Reshaping a minibinder against a Chloroflexota peroxiredoxin

A phenylalanine juts from a helix of this Chloroflexota peroxiredoxin, offering its ring to any partner that can fit around it. The partner here was a helical minibinder of 68 residues. All the structures and binding outcomes below were predicted by computer, and none was measured.

Target sequence: MSAEVGQSAPELTAINNERQPVTLADLKGKTTVLVFFPGAFTGGCQEEACTFRDALAEYNDLGAQVYGVSVDSFFAQDAFIGANDLNFPFLSDYSRKTIEDYGIAVNDFAGMPGYTTSTRAVFVIDSEGTLRYKVAVAPTEQPDFDEIKNAVSQIK

Starting binder: GFSDKELRRKAYEVFKYLRDGDRKGAIKLVKKVHKKATPKEQSLLFFYLNYFFDRWLENPDYEDEESQ

That ring, the target's Phe75, began among binder residues Phe15, Leu18, Phe53 and Trp56. Each round mutated the current lead, meaning the best binder so far.

Round 1 made Lys31Leu in the binder's second helix, where the lysine formed a salt bridge with the target's Asp85. The predicted effect was strongly negative. No reliable bound arrangement emerged, perhaps because leucine cannot pair with a carboxylate.

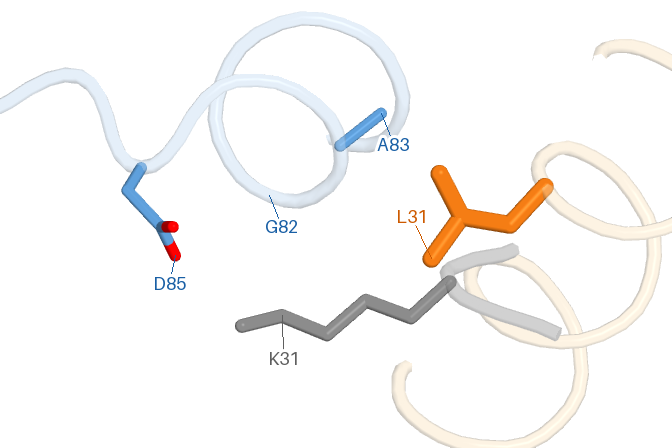
Lys31Leu, with the old side chain in gray, the new one in orange and target residues Gly82, Ala83 and Asp85 in blue. Here and below, any dashes link polar atoms that lie close in one sampled model; the text goes by what most predictions agree on, which may be fewer bonds.

Round 2 tried Ser43Met + Phe46Trp in the third helix. Ser43 hydrogen-bonded to the backbone of target Phe41, while Phe46 lay in a hydrophobic patch of target Ala40, Phe41, Ala79 and Phe80. The prediction was sharply negative, and the binder could not be placed with confidence. Crowding or the loss of serine's hydroxyl could have been responsible.

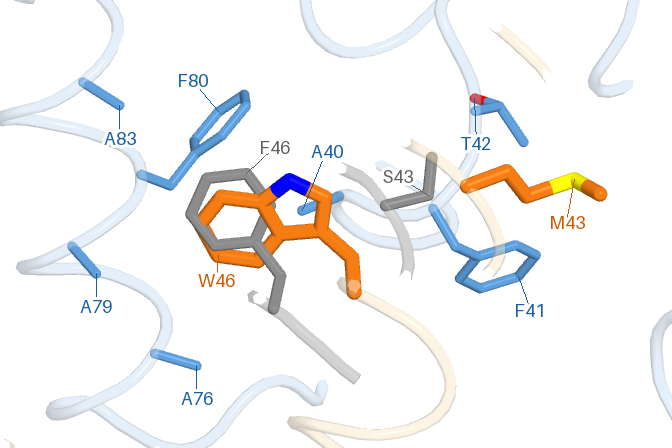
Ser43Met + Phe46Trp near target Ala40, Phe41, Ala79 and Phe80.

Round 3 combined Leu18Phe + His34Val + Lys40Phe, one in each helix. Leu18 rested against target Phe75 and Asp78, His34 grazed target Gln46 and Ala83, and Lys40 had no regular partner. A large negative effect was predicted. Phe18 reached target Ala79 but lacked the earlier backbone hydrogen bond to target Arg19, and binder Val30 lost target Ala83. Neither of the other new residues held a contact. The bulkier ring may have nudged the helices, though it was never tested alone.

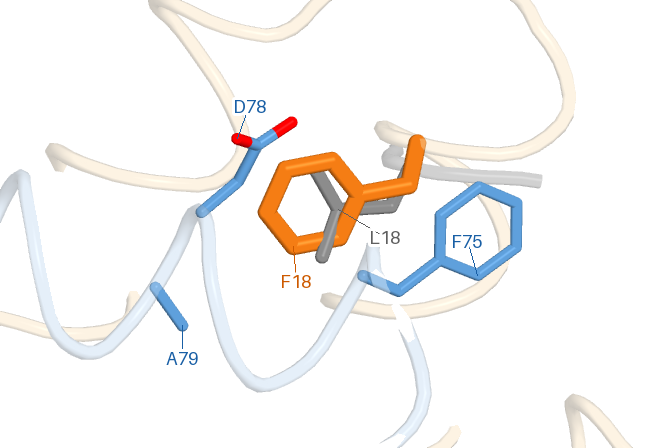
Leu18Phe beside target Phe75, Asp78 and Ala79.

In round 4, Lys31Gln + Phe46His + Phe53Tyr altered the salt bridge, the ring in the hydrophobic patch and a third-helix ring lying against target Ser73, Phe74, Phe75 and Tyr94. The computed effect was heavily negative, with no dependable docking. Removing the charge and making the rings more polar were both plausible causes.

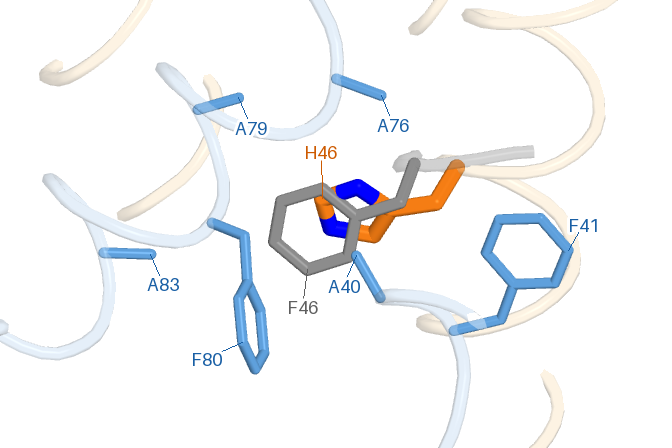
Phe46His among target Ala40, Phe41, Ala79 and Phe80.

Round 5 brought Asn50Thr + Phe53Gln. Asn50 hydrogen-bonded to Asp72 and Ser73 in a target loop, one helical turn from Phe53 and its aromatic partners. The predicted effect was again strongly negative, and the complex was uncertain. Threonine may have been too short for those bonds, and glutamine a poor substitute for a ring.

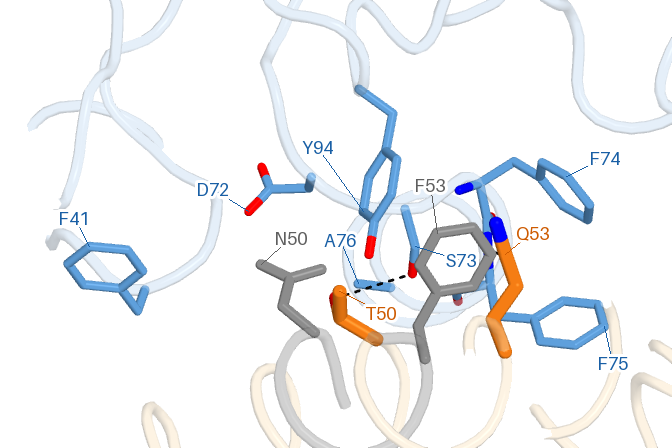
Asn50Thr + Phe53Gln facing target Asp72, Ser73, Phe74, Phe75 and Tyr94.

Round 6 tested Arg23Phe + Phe47Tyr + Leu49Asp. Arg23, in the second helix, formed a salt bridge with target Asp78 and hydrogen-bonded to the backbone of target Asn17. In the third, Phe47 had no stable contact and Leu49 touched target Ala76. The predicted effect was roughly neutral, so the current lead stayed. The binder sat differently, with Phe23 against target Asp78 and Ala79, Asp49 brushing target Ser73 and Tyr47 unengaged. The new arrangement may have offset the losses.

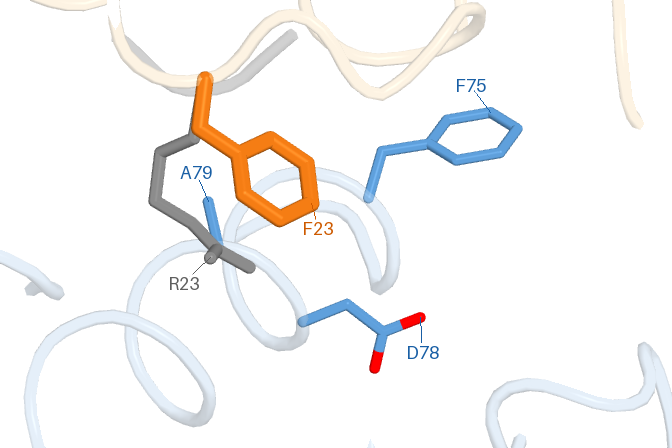
Arg23Phe near target Phe75, Asp78 and Ala79, with the old binder overlaid on the new pose.

Round 7 made Pro39Lys, early in the third helix, where the proline had no lasting contact with the target. The predicted effect was positive, and this became the current lead. The lysine had no steady partner either, and binder Leu18 lost its backbone bond to target Arg19, so the contacts did not explain the gain.

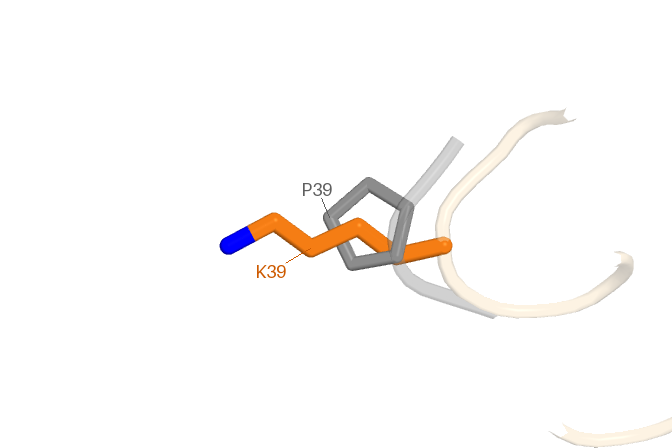
Pro39Lys, with no target residue near enough to draw.

Round 8 introduced Leu49Asn, replacing the side chain that covered target Ala76. The prediction came out strongly negative. Asn49 only skimmed the surface, and although binder Phe47 gained target Tyr115, several polar links disappeared, including binder Arg23's salt bridge to target Asp78. Leucine's nonpolar bulk probably helped seat the binder in this orientation; aspartate had been tolerated only alongside other mutations and in a different pose.

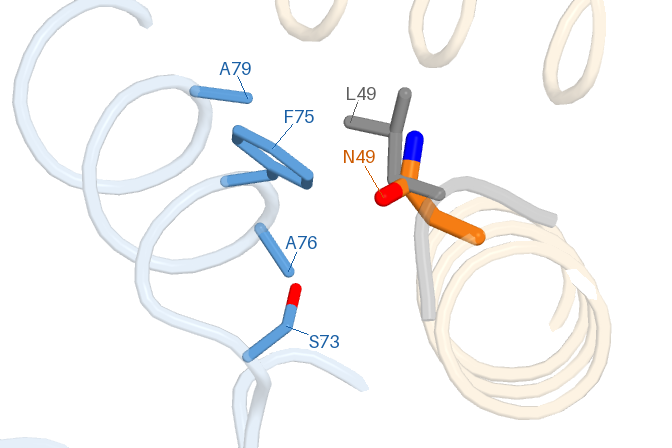
Leu49Asn beside target Ser73, Phe75 and Ala76.

Round 9 joined Leu18Ala + Arg19Lys + Lys31Phe. Leu18 touched target Phe75, the binder's Arg19 made a backbone hydrogen bond to the target's Arg19, and Lys31 paired with target Asp85. The modelled effect was large and negative, without a convincing complex. As in round 1, the missing lysine charge was a suspect, though the other mutations may have contributed.

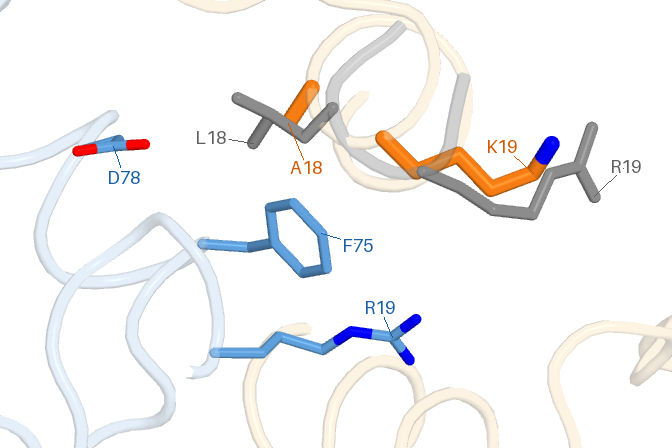
Leu18Ala + Arg19Lys near target Arg19, Phe75 and Asp78.

Round 10, Phe15Tyr + Phe46His, changed a first-helix ring against target Phe75 and the ring in the hydrophobic patch. Its predicted effect was steeply negative, and the binder's position was unresolved. Either mutation could have put polar atoms where they lacked partners.

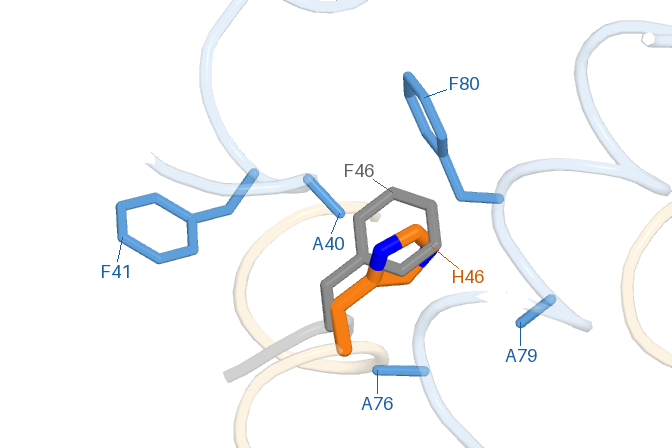
Phe46His with target Ala40, Phe41, Ala76, Ala79 and Phe80.

Round 11 paired Phe46Tyr + Phe47Leu, changing that same patch residue and its unengaged neighbor. The prediction was positive, and both mutations entered the current lead. Tyr46 kept the patch contacts, Leu47 settled against target Phe41, and binder His34 met target Ala83. Tyrosine preserves the six-membered ring, and fuller coverage of the target's Phe41 may have helped, but the two contributions could not be separated.

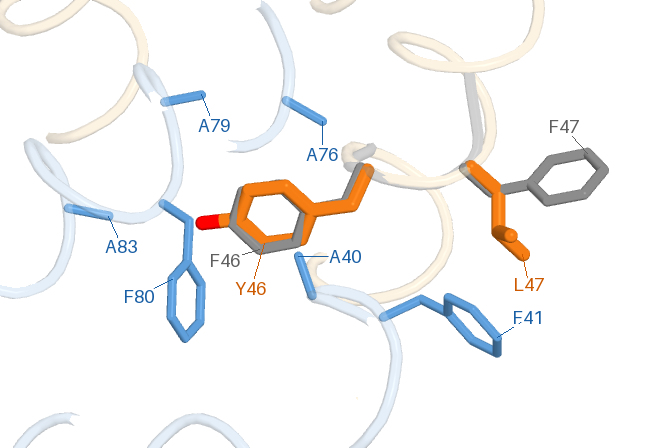
Phe46Tyr + Phe47Leu against target Ala40, Phe41, Ala79 and Phe80.

Round 12 tried Leu18Arg + Ile27Leu + Asn50His. Leu18 lay on target Phe75 and Asp78, Ile27 in the second helix met target Gly82, and Asn50 bonded to target Asp72 and Ser73. A strongly negative prediction followed, with no trustworthy arrangement. Histidine may have fitted the loop poorly, or arginine may have been awkward beside the target's ring.

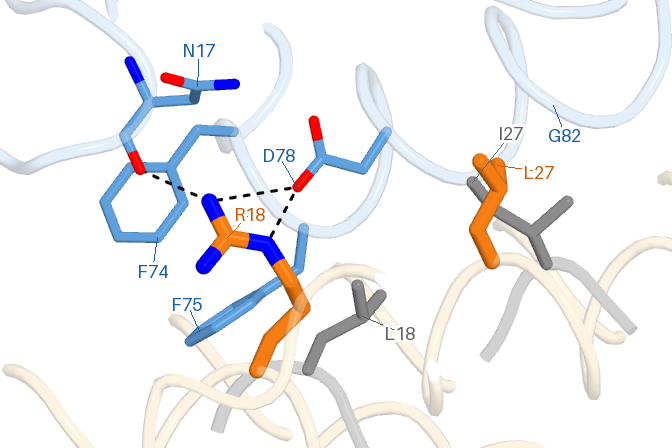
Leu18Arg + Ile27Leu near target Phe75, Asp78 and Gly82.

Round 13 made Ala11Thr + His34Val + Asp61Asn. His34 touched target Ala83, while Ala11 in the first helix and Asp61 in a loop had no consistent partners. The predicted effect was positive, and all three were carried forward. Val34 only grazed target Ala83, the other two remained unengaged, and binder Leu18 regained its backbone bond to target Arg19. These small shifts offered no clear explanation.

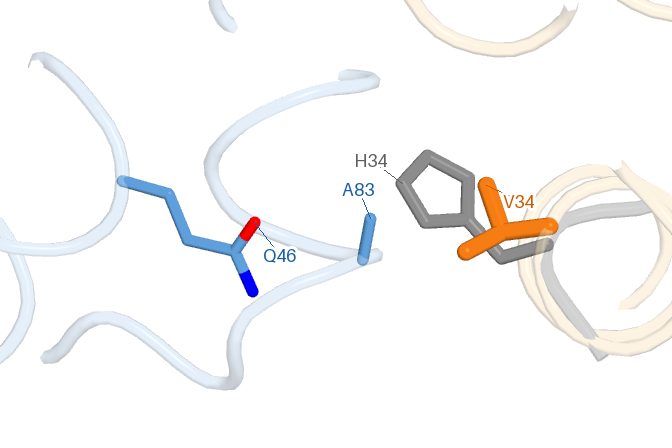
His34Val beside target Gln46 and Ala83.

In round 14, Leu18Asn replaced the leucine against target Phe75 and Asp78. The computed effect was about neutral, and the mutation was not kept. Asn18 retained the backbone bond and the contact with target Phe75, while neighboring contacts rearranged. This suggested that the position did not strictly need a hydrophobic side chain.

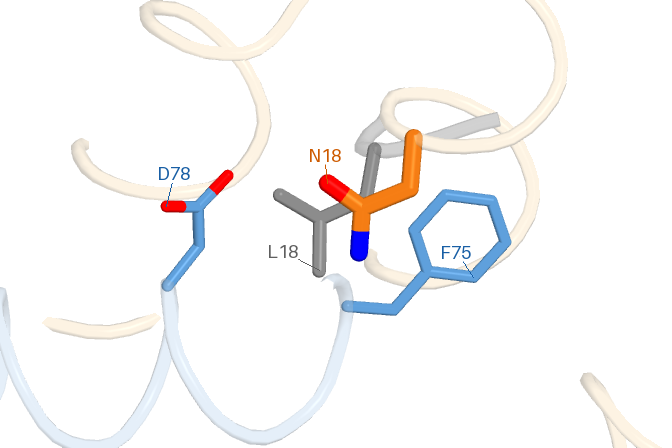
Leu18Asn next to target Phe75 and Asp78.

Round 15 combined Lys31Met + Leu49Ile + Asn50Ser, at residues that engaged the target's Asp85, Ala76 and Asp72–Ser73 loop, respectively. The predicted effect was markedly negative, leaving no secure placement. A lost charge, altered branching or a shorter hydrogen-bonding side chain could each have mattered.

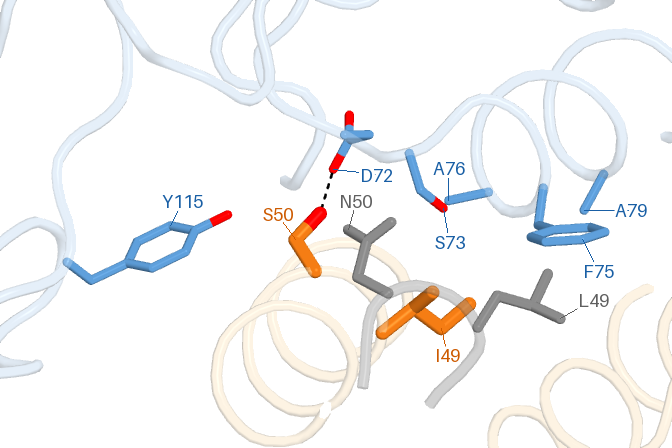
Leu49Ile + Asn50Ser facing target Asp72, Ser73 and Ala76.

Round 16 applied Tyr46Phe + Leu47Phe, restoring the original residues where Tyr46 filled the patch and Leu47 touched target Phe41. The prediction was negative. Phe46 kept the patch contacts, but Phe47 hardly reached target Phe41, supporting the idea that leucine fitted better there without excluding a role for tyrosine's hydroxyl.

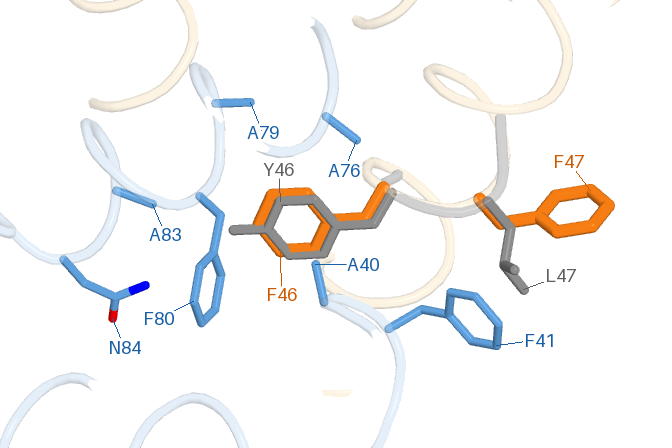
Tyr46Phe + Leu47Phe among target Ala40, Phe41, Ala79 and Phe80.

Round 17 tested Val30Ile + Lys39Pro. Val30, in the second helix, touched target Ala79 and Ala83, and Lys39 by now hydrogen-bonded to target Gln46. The predicted effect was essentially neutral, leaving the current lead in place. Ile30 kept the alanine contacts, Pro39 had no partner, and binder Lys31 gained a bond to the backbone of target Gly82. Isoleucine may have compensated for the lost lysine, or position 39 may have mattered less by then.

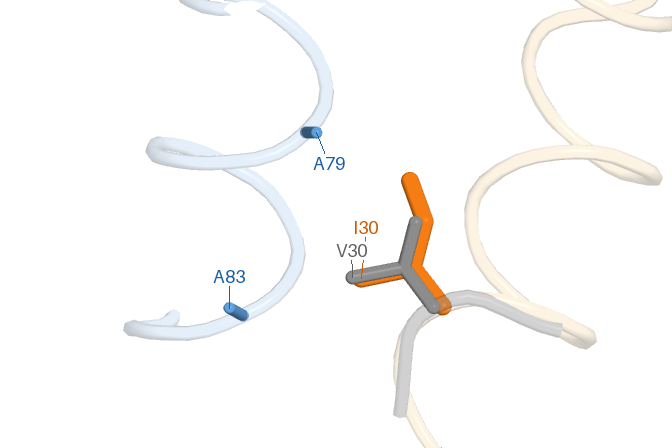
Val30Ile beside target Ala79 and Ala83.

The best design was the one from round 13, carrying Ala11Thr + His34Val + Pro39Lys + Phe46Tyr + Phe47Leu + Asp61Asn. Their combined predicted effect was strongly positive relative to the start, and the interface was modelled with confidence.

Final binder: GFSDKELRRKTYEVFKYLRDGDRKGAIKLVKKVVKKATKKEQSLLYLYLNYFFDRWLENPNYEDEESQ

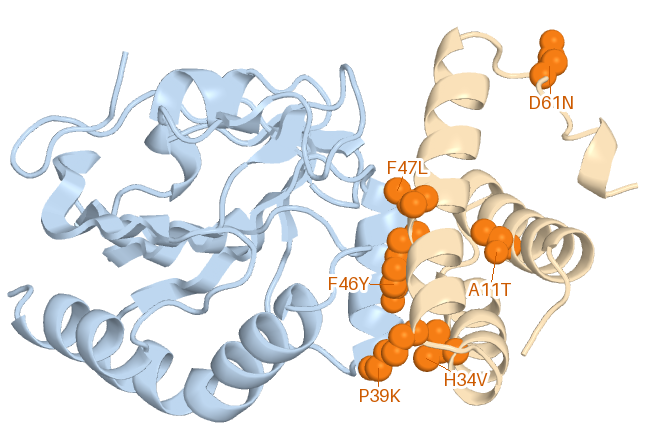
The final complex, with the target in pale blue, the binder in pale orange and side chains that differ from the start as orange spheres.

For this target, the predictions favored a binder that covered both hydrophobic areas. Binder Phe15, Leu18, Phe53 and Trp56 surrounded target Phe75, with asparagine also tolerated at 18. Binder Tyr46 and Leu47 were the preferred pair at target Phe41, while nonpolar Val30 and Leu49 covered the target's helical alanines. Around these, the favored designs kept polar partners: Lys31 for target Asp85, Asn50 for target Asp72 and Ser73, and a small Ser43 for the backbone of target Phe41. Binder Arg23 paired with target Glu18 and Asp78, though a differently seated variant managed without it.

The clearest changes to avoid, each predicted on its own, were leucine for the binder's Lys31 and asparagine for its Leu49. Histidine or tryptophan at 46 and replacements of Asn50 or Phe53 also appeared only in strongly disfavored designs, but always alongside other mutations, so those warnings were less certain.